Changing a nanobody one residue at a time against a Stomatobaculum thioredoxin family protein

The surface that this nanobody covered had two main parts: a largely polar helical stretch, and a neighbouring loop that offered hydrophobic side chains and exposed backbone. A second loop, nearer the N-terminus, formed one edge. The target was a thioredoxin family protein from Stomatobaculum, possibly a single domain of it. All structures and binding effects here are model predictions, not experimental findings.

Target sequence: MTVEIKQYGAETCAPCVAIRRKLEEWQQAHPTVIYRYLPIEDHQEEAAQKGILSVPTVIAVIDGTEVAREAGYFSLDKMLTRLERYMKMAGEAES

Starting nanobody: QVQLVESGGGLVQAGGSLRLSCAASGSTVSINNNGWYRQAPGKQRELVAAISSSGRTKYADSVKGRFTISRDNAKNTVYLQMNSLKPGDTAVYYCNLWSRLSSGYYMYWGQGTQVTVSS

Predicted starting complex, target first:
């Protein structure tokens, strides 16, 4: 099972910095999860093609499938809690 | 609110030129990153040209040397100069831009303008 969190951000975006700090800390506790920070300055085409309309936007991907997307006003903690439950249930099914 | 209006599309013979414009209007707008995209029937939308807030440009390989993106910050307008047009350039052309507002950093799309290149 491959878990990836993609965060789209920008250089002059304070909420993006805050979300990035939380995700970097969370990822340290979940070292098998791939975290990618994607500044729109360097990822304009990818953001456009994926329908990213604002930053910060956080996308969770499991085995190549997008399973969650949050933008604007959202609870990162709730999003990560749901992802942790998904990973635990999927890990139990595999074992 | 930001509104984008594309103009300058139309029918042109192969070898001809068109200049597309994308004018931004609305609240105080900080135009940062801009792009021109195109979508032909049955195909995915593809990047044509992009210009960063610092003025760096990027082009699709298929248009390098023929198309030029530029920006006029005083008019809040982004341009796409299209030279040596080919039938394969036929598509709806869309502009987008990223703008920083007090509430966040947002991307806006225009409605699109048709470019048709006849052989």
């Amino acid at each position: 099972m491959t878990v990836e969190i993609k965060q789209y951000g920008a250089e002059t975006c304070a909420p993006c910095v805050a979300i990035r700090r939380k995700l970097e800390e969370w990822q340290q506790a979940h070292p098998t999860v791939i975290y990618r920070y994607l500044p729109i300055e360097d990822h304009q085409e990818e953001a456009a093609q994926k329908g990213i309309l604002s930053v910060p936007t956080v996308i969770a991907v499991i085995d190549g499938t997008e399973v969650a997307r949050e933008a604007g006003y959202f609870s990162l903690d709730k999003m990560l809690t749901r992802l942790e439950r998904y990973m635990k249930m999927a890990g139990e099914a595999e074992s | 609110q930001v509104q984008l209006v594309e103009s300058g599309g139309g029918l042109v013979q192969a070898g001809g030129s068109l200049r597309l414009s994308c004018a931004a209007s609305g609240s105080t707008v900080s135009i940062n990153n801009n792009g021109w995209y195109r979508q032909a029937p049955g195909k995915q939308r593809e990047l044509v040209a992009a210009i960063s807030s610092s003025g760096r440009t990027k082009y699709a390989d298929s248009v390098k040397g023929r198309f030029t993106i530029s920006r006029d910050n005083a008019k809040n307008t982004v341009y796409l100069q299209m030279n040596s047009l080919k039938p394969g350039d036929t598509a709806v052309y869309y502009c987008n831009l990223w703008s920083r507002l007090s509430s966040g950093y947002y991307m806006y799309w225009g409605q699109g303008t048709q470019v048709t290149v006849s052989s």

Residues are numbered sequentially along each chain, with no antibody numbering scheme. At the start, the binder's CDR3 lay along target residues Ile52 to Val55 and reached Ala10 and Thr12, while its CDR1 and framework met the helix at Gln44, Glu45, Ala48 and Gln49. Each step made one change to the template, meaning the best design so far, and was judged against it.

Step 1. S103G removed the side chain of the binder's Ser103, a CDR3 residue with no steady target contact. With S103G, the binder was predicted to bind about as well as before. Glycine made no lasting contact either, suggesting that the hydroxyl had added little. The template kept its serine.

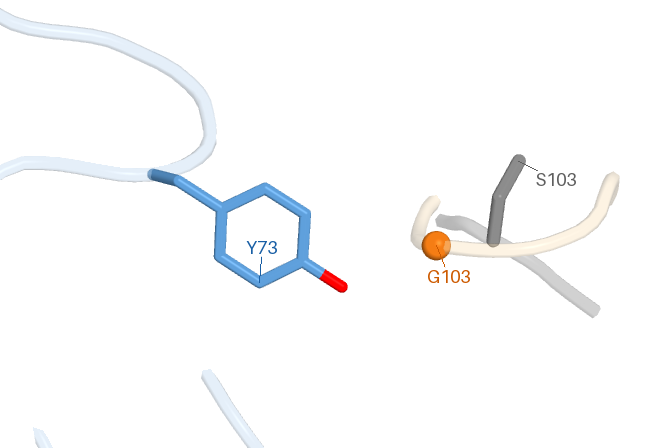
S103G is shown near target Tyr73, with the old side chain in gray, the new one in orange and target residues in blue. Throughout, dashed lines are the polar contacts of just the one model drawn; the text follows the consensus of the predictions, so the two can differ.

Step 2. Next came N33R in CDR1, where Asn33 rested against the target's Gln44. Relative to the template, predicted affinity fell sharply. The variant had no reliable docked arrangement, so its contacts could not be read. Arginine's long, charged side chain may have needed more room than this spot allowed. The template stayed unchanged.

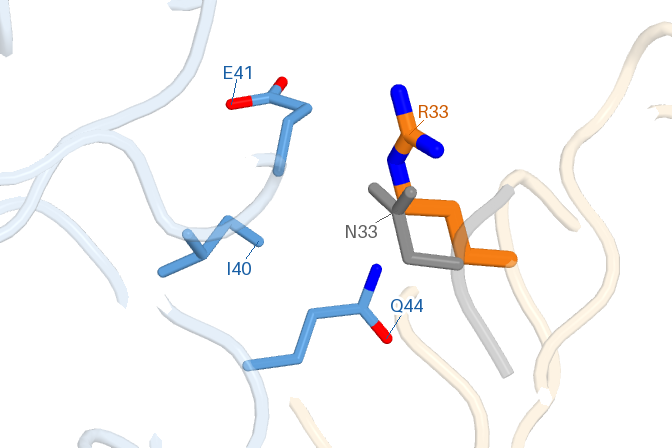
N33R is shown with target Ile40, Glu41 and Gln44.

Step 3. W98I replaced the CDR3 tryptophan that packed against the target's Ile40, Ile52, Leu53, Ser54 and Val55. The change yielded a much looser binder in the predictions, and the complex became uncertain. Isoleucine is hydrophobic too, but it probably could not span the patch covered by the broad indole ring. Trp98 was retained.

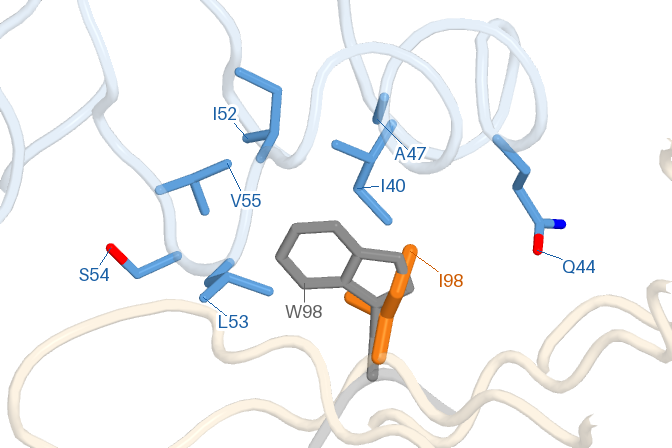
W98I, laid onto the template's pose, is shown with target Ile40 and Ile52 to Val55.

Step 4. G35D put an aspartate at the end of CDR1, where Gly35 only grazed the target's Gln44. With G35D, the binder was expected to bind less avidly. No dependable binding mode emerged. A carboxylate is costly to bury without a partner, and here it may also have crowded the interface. The glycine stayed.

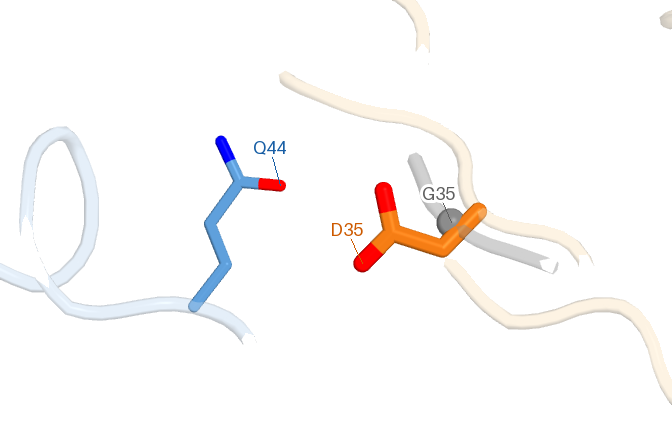
G35D is shown beside target Gln44.

Step 5. A50R altered Ala50 in CDR2, another residue in faint contact with the target's Gln44. Computed affinity dropped far below the template's, and the binder could not be placed with confidence. Acidic target residues nearby might have suited a positive charge, but arginine's bulk probably outweighed any attraction. The change was discarded.

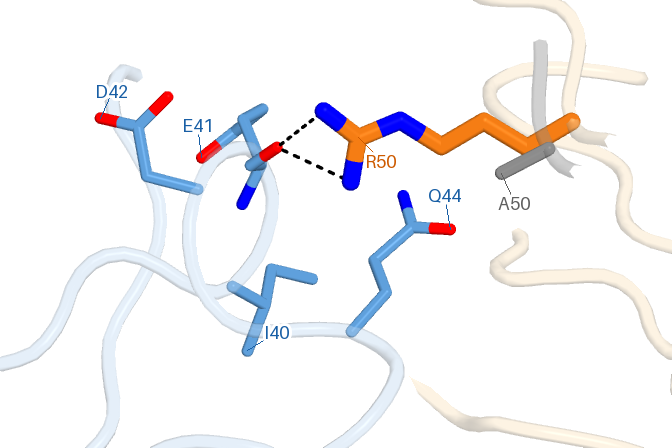
A50R is shown with target Ile40, Glu41, Asp42 and Gln44.

Step 6. Y106N exchanged the CDR3 tyrosine lying against the target's Ser54 for a small amide. This yielded a binder predicted to be roughly equivalent to the template. Asn106 merely brushed target Leu53 and Ser54, while the binder's Leu47 gained a backbone hydrogen bond to target Glu45. The aromatic ring therefore seemed dispensable, but with no clear gain the template stood.

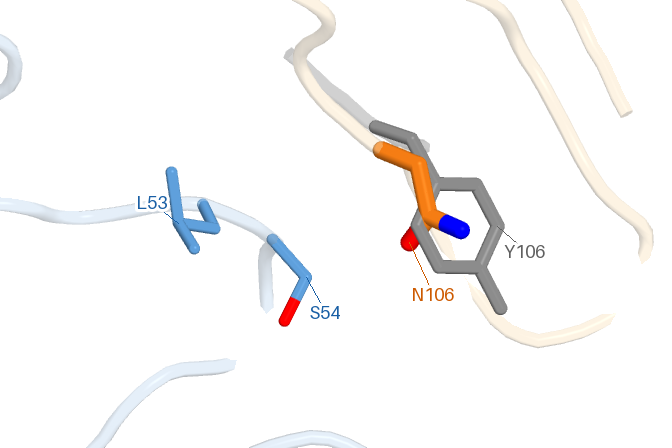
Y106N is shown with target Leu53 and Ser54.

Step 7. W98V returned to the binder's Trp98 and its contacts with target Ile40 and Ile52 to Val55. With W98V, the binder was predicted to bind far less avidly, and its position on the target was unresolved. Like isoleucine, valine is compact and branched close to the backbone, so it likely left much of the patch uncovered. The tryptophan remained.

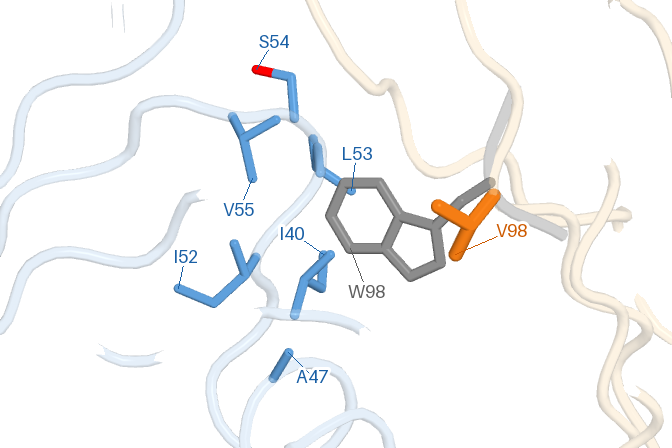
W98V is shown with target Ile40, Ala47 and Ile52 to Val55.

Step 8. M107K changed Met107 in CDR3, which packed against the target's Ala48 and Leu53 and shared a backbone hydrogen bond with Leu53. Modelled affinity was greatly lowered, and no trustworthy complex was obtained. Lysine is similar in length to methionine, so the likelier problem was a charge brought into nonpolar surroundings. The template was kept.

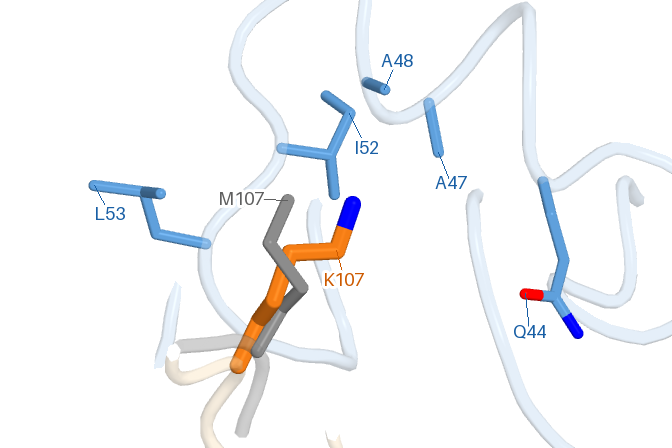
M107K is shown with target Ala48, Ile52 and Leu53.

Step 9. N33P placed proline at the CDR1 position that leaned on the target's Gln44. It yielded a far weaker predicted binder with no well-defined placement. Proline restricts the backbone and lacks both a backbone NH and asparagine's polar amide, so it may have distorted the loop or removed useful hydrogen bonding. Asn33 stayed.

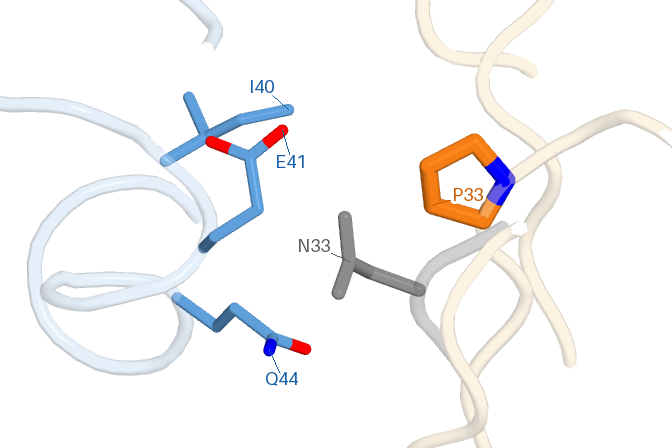
N33P is shown with target Ile40, Glu41 and Gln44.

Step 10. Y106W enlarged the binder's aromatic side chain next to target Ser54. With Y106W, the binder was expected to hold the target less well. The modelled complex was too uncertain to interpret. Since the smaller asparagine had been tolerated, the indole was plausibly too bulky for this position. The change was not adopted.

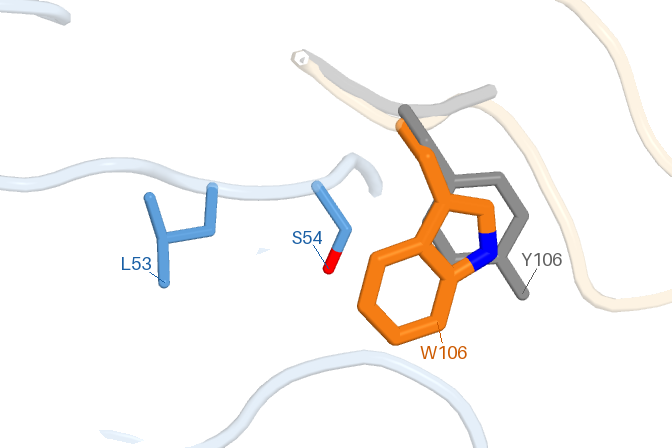
Y106W is shown with target Leu53 and Ser54.

Step 11. N96Q added one methylene group to Asn96, at the base of CDR3, which made only glancing contact with the target's Ala48. Predicted affinity fell below that of the template, and the docking was unreliable. Because the amide chemistry was preserved, the extra length was the probable cause. The asparagine was kept.

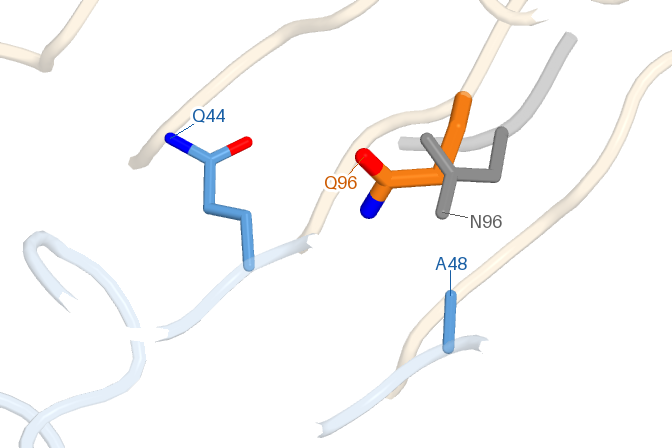
N96Q is shown with target Gln44 and Ala48.

Step 12. Y106L tried an aliphatic side chain in place of the binder tyrosine that rested on target Ser54. The change yielded a tighter predicted binder and became the template. Leu106 still packed against Ser54. Elsewhere, binder Asn32 gained a hydrogen bond to target Glu41 and binder Leu47 gained a backbone bond to target Glu45, while Asn33 lost its packing against target Gln44. Leucine may have kept the contact that asparagine weakened while avoiding the bulk of a ring, letting the binder settle differently.

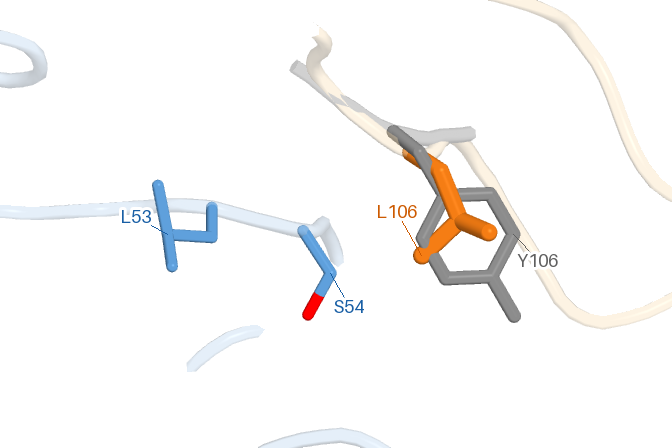
Y106L is shown with target Leu53 and Ser54.

Step 13. M107A shortened the binder's Met107, which in this template packed against target Leu53 and hydrogen-bonded to it through the backbone. With M107A, the binder was predicted to bind more avidly, and the change was carried forward. Ala107 preserved both interactions, so the contacts alone did not explain the gain. Taken with the lysine result, it suggested that a small, uncharged residue let the two backbones pair more comfortably.

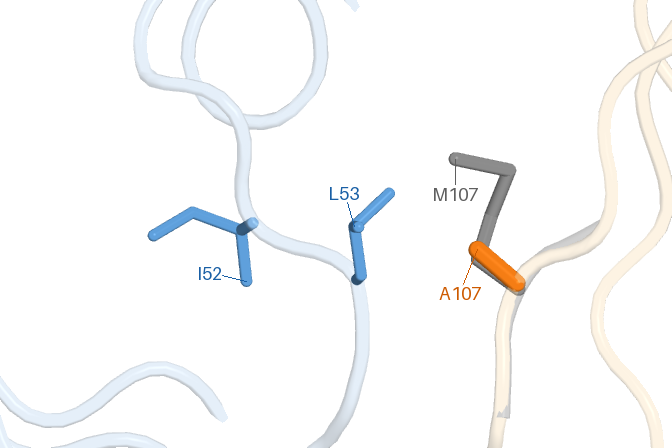
M107A is shown with target Ile52 and Leu53.

Step 14. A50Q revisited the CDR2 alanine that just reached the target's Gln44. Relative to the template, computed affinity was lowered. Gln50 touched target Glu41 and Gln44 only lightly, and although the binder's Tyr37 gained a hydrogen bond to that Gln44, this did not compensate. Both glutamine and arginine had now fared worse than alanine, pointing to limited space. Ala50 remained.

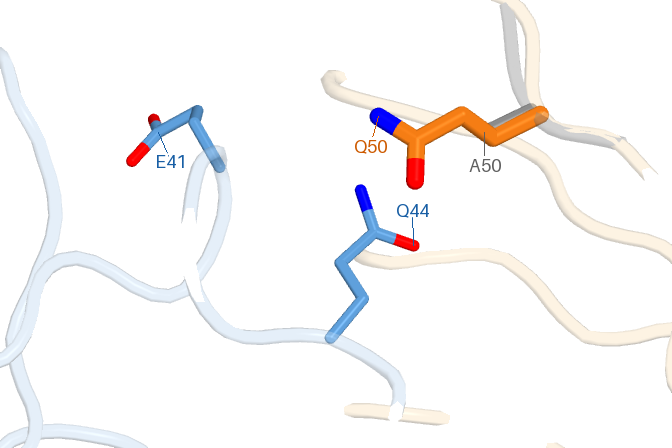
A50Q is shown with target Glu41 and Gln44.

Step 15. Y105N replaced a well-connected CDR3 residue. Tyr105 packed against target Ala10, Thr12, Cys13 and Val55, hydrogen-bonded to the backbone of Thr12, and paired its own backbone with that of Val55. The change yielded a stronger predicted binder, which became the template. Asn105 kept only the packing and backbone bond with Val55, while binder Lys58 gained a hydrogen bond to the backbone of target Glu41. Shedding the ring may have let the binder sit better against the helix, a reminder that more contacts at one residue need not mean a better interface.

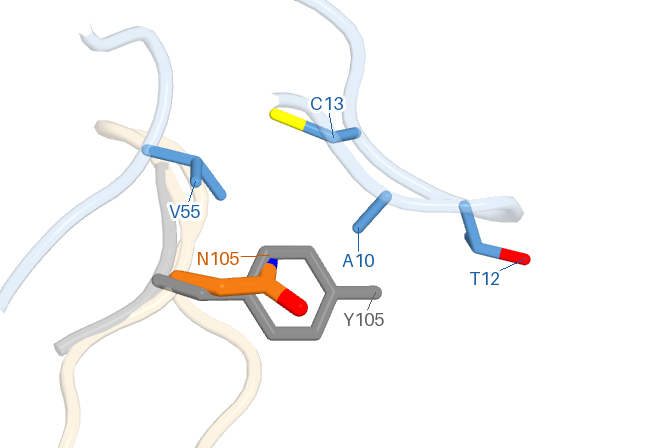
Y105N is shown with target Ala10, Thr12, Cys13 and Val55.

Step 16. G104M added a side chain to Gly104 in CDR3, which skimmed the target's Cys13, Pro15 and Val55. With G104M, the binder was expected to bind much less avidly. Met104 packed against target Gly72 and binder Ser103 against target Pro15, but the hydrogen bonds from binder Asn32 and Asn33 to target Glu41 and Gln44 were lost. The new contacts apparently came at the cost of shifting CDR1 on the helix. The glycine was retained.

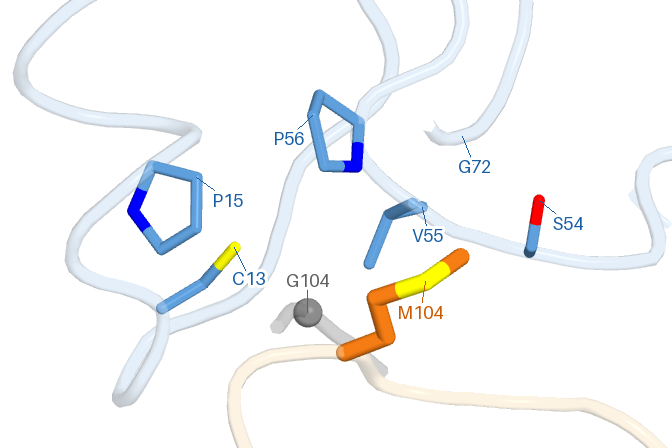
G104M is shown with target Cys13, Pro15, Val55 and Gly72.

Step 17. N105K altered the binder's Asn105, which lay against target Val55 and shared a backbone hydrogen bond with it. Predicted affinity fell steeply, leaving no credible binding mode. Tyrosine and asparagine, both neutral, had each supported the backbone pairing, so a flexible, charged side chain beside Val55 may have been the difficulty. The template kept Asn105.

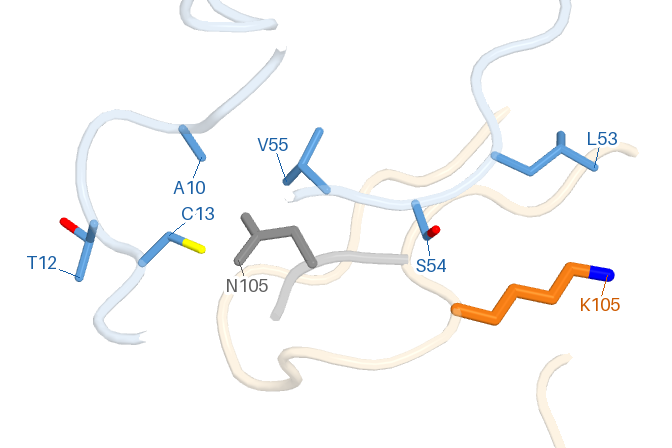
N105K, laid onto the template's pose, is shown with target Ala10, Thr12, Cys13 and Leu53 to Val55.

Step 18. S52L changed Ser52 in CDR2, which had no persistent contact with the target. It yielded a much looser binder in the model, with no settled position on the target. The contacts offered no explanation, though a larger, nonpolar side chain might have disturbed CDR2 or its neighbours. The serine stayed.

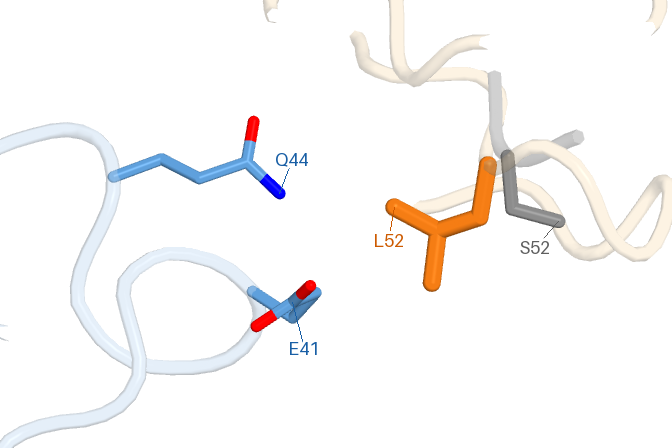
S52L is shown with target Glu41 and Gln44.

The best design was the template from step 15, carrying Y106L, M107A and Y105N. It was predicted to bind far better than the starting nanobody, and its interface was modelled with confidence.

Final nanobody: QVQLVESGGGLVQAGGSLRLSCAASGSTVSINNNGWYRQAPGKQRELVAAISSSGRTKYADSVKGRFTISRDNAKNTVYLQMNSLKPGDTAVYYCNLWSRLSSGNLAYWGQGTQVTVSS

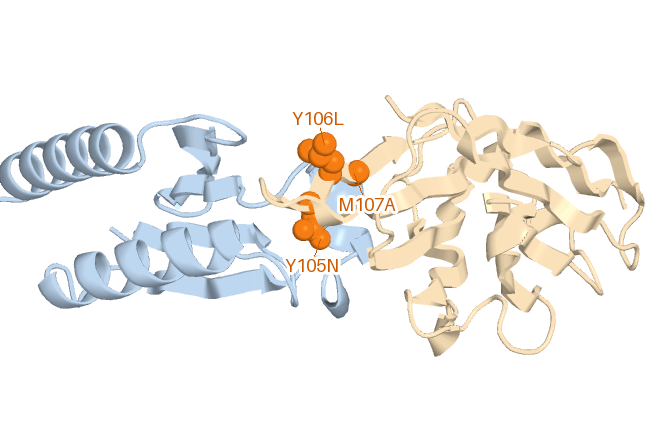
The whole final complex is shown with the target in pale blue, the binder in pale orange and the side chains that differ from the start as orange spheres.

For this target, the predictions favored a large aromatic residue at binder position 98, where tryptophan covered target Ile40 and Ile52 to Val55. Beside it, they favored backbone pairing through modest, uncharged residues: Asn105 bonded to target Val55, Ala107 bonded to target Leu53, and Leu106 packed against target Ser54 between them.

Along the helix, the favored design used polar side chains. Binder Asn32 and Asn33 hydrogen-bonded to target Glu41 and Gln44 respectively, and Lys58 reached both. From the framework, Tyr37 and Trp109 covered target Ala48, while the backbones of Arg45 and Leu47 bonded to target Gln49 and Glu45. Of these positions only 33 was varied, so the others' importance was inferred from structure alone. Binder Glu46 remained close to the like-charged target Glu45, an untested feature.

The predictions disfavored small branched residues at binder position 98, lysine at 105 or 107, tryptophan at 106, and arginine or proline at 33. They also went against every enlargement tried at Gly35, Ala50, Ser52, Asn96 and Gly104, where little or no contact did not mean there was room to fill.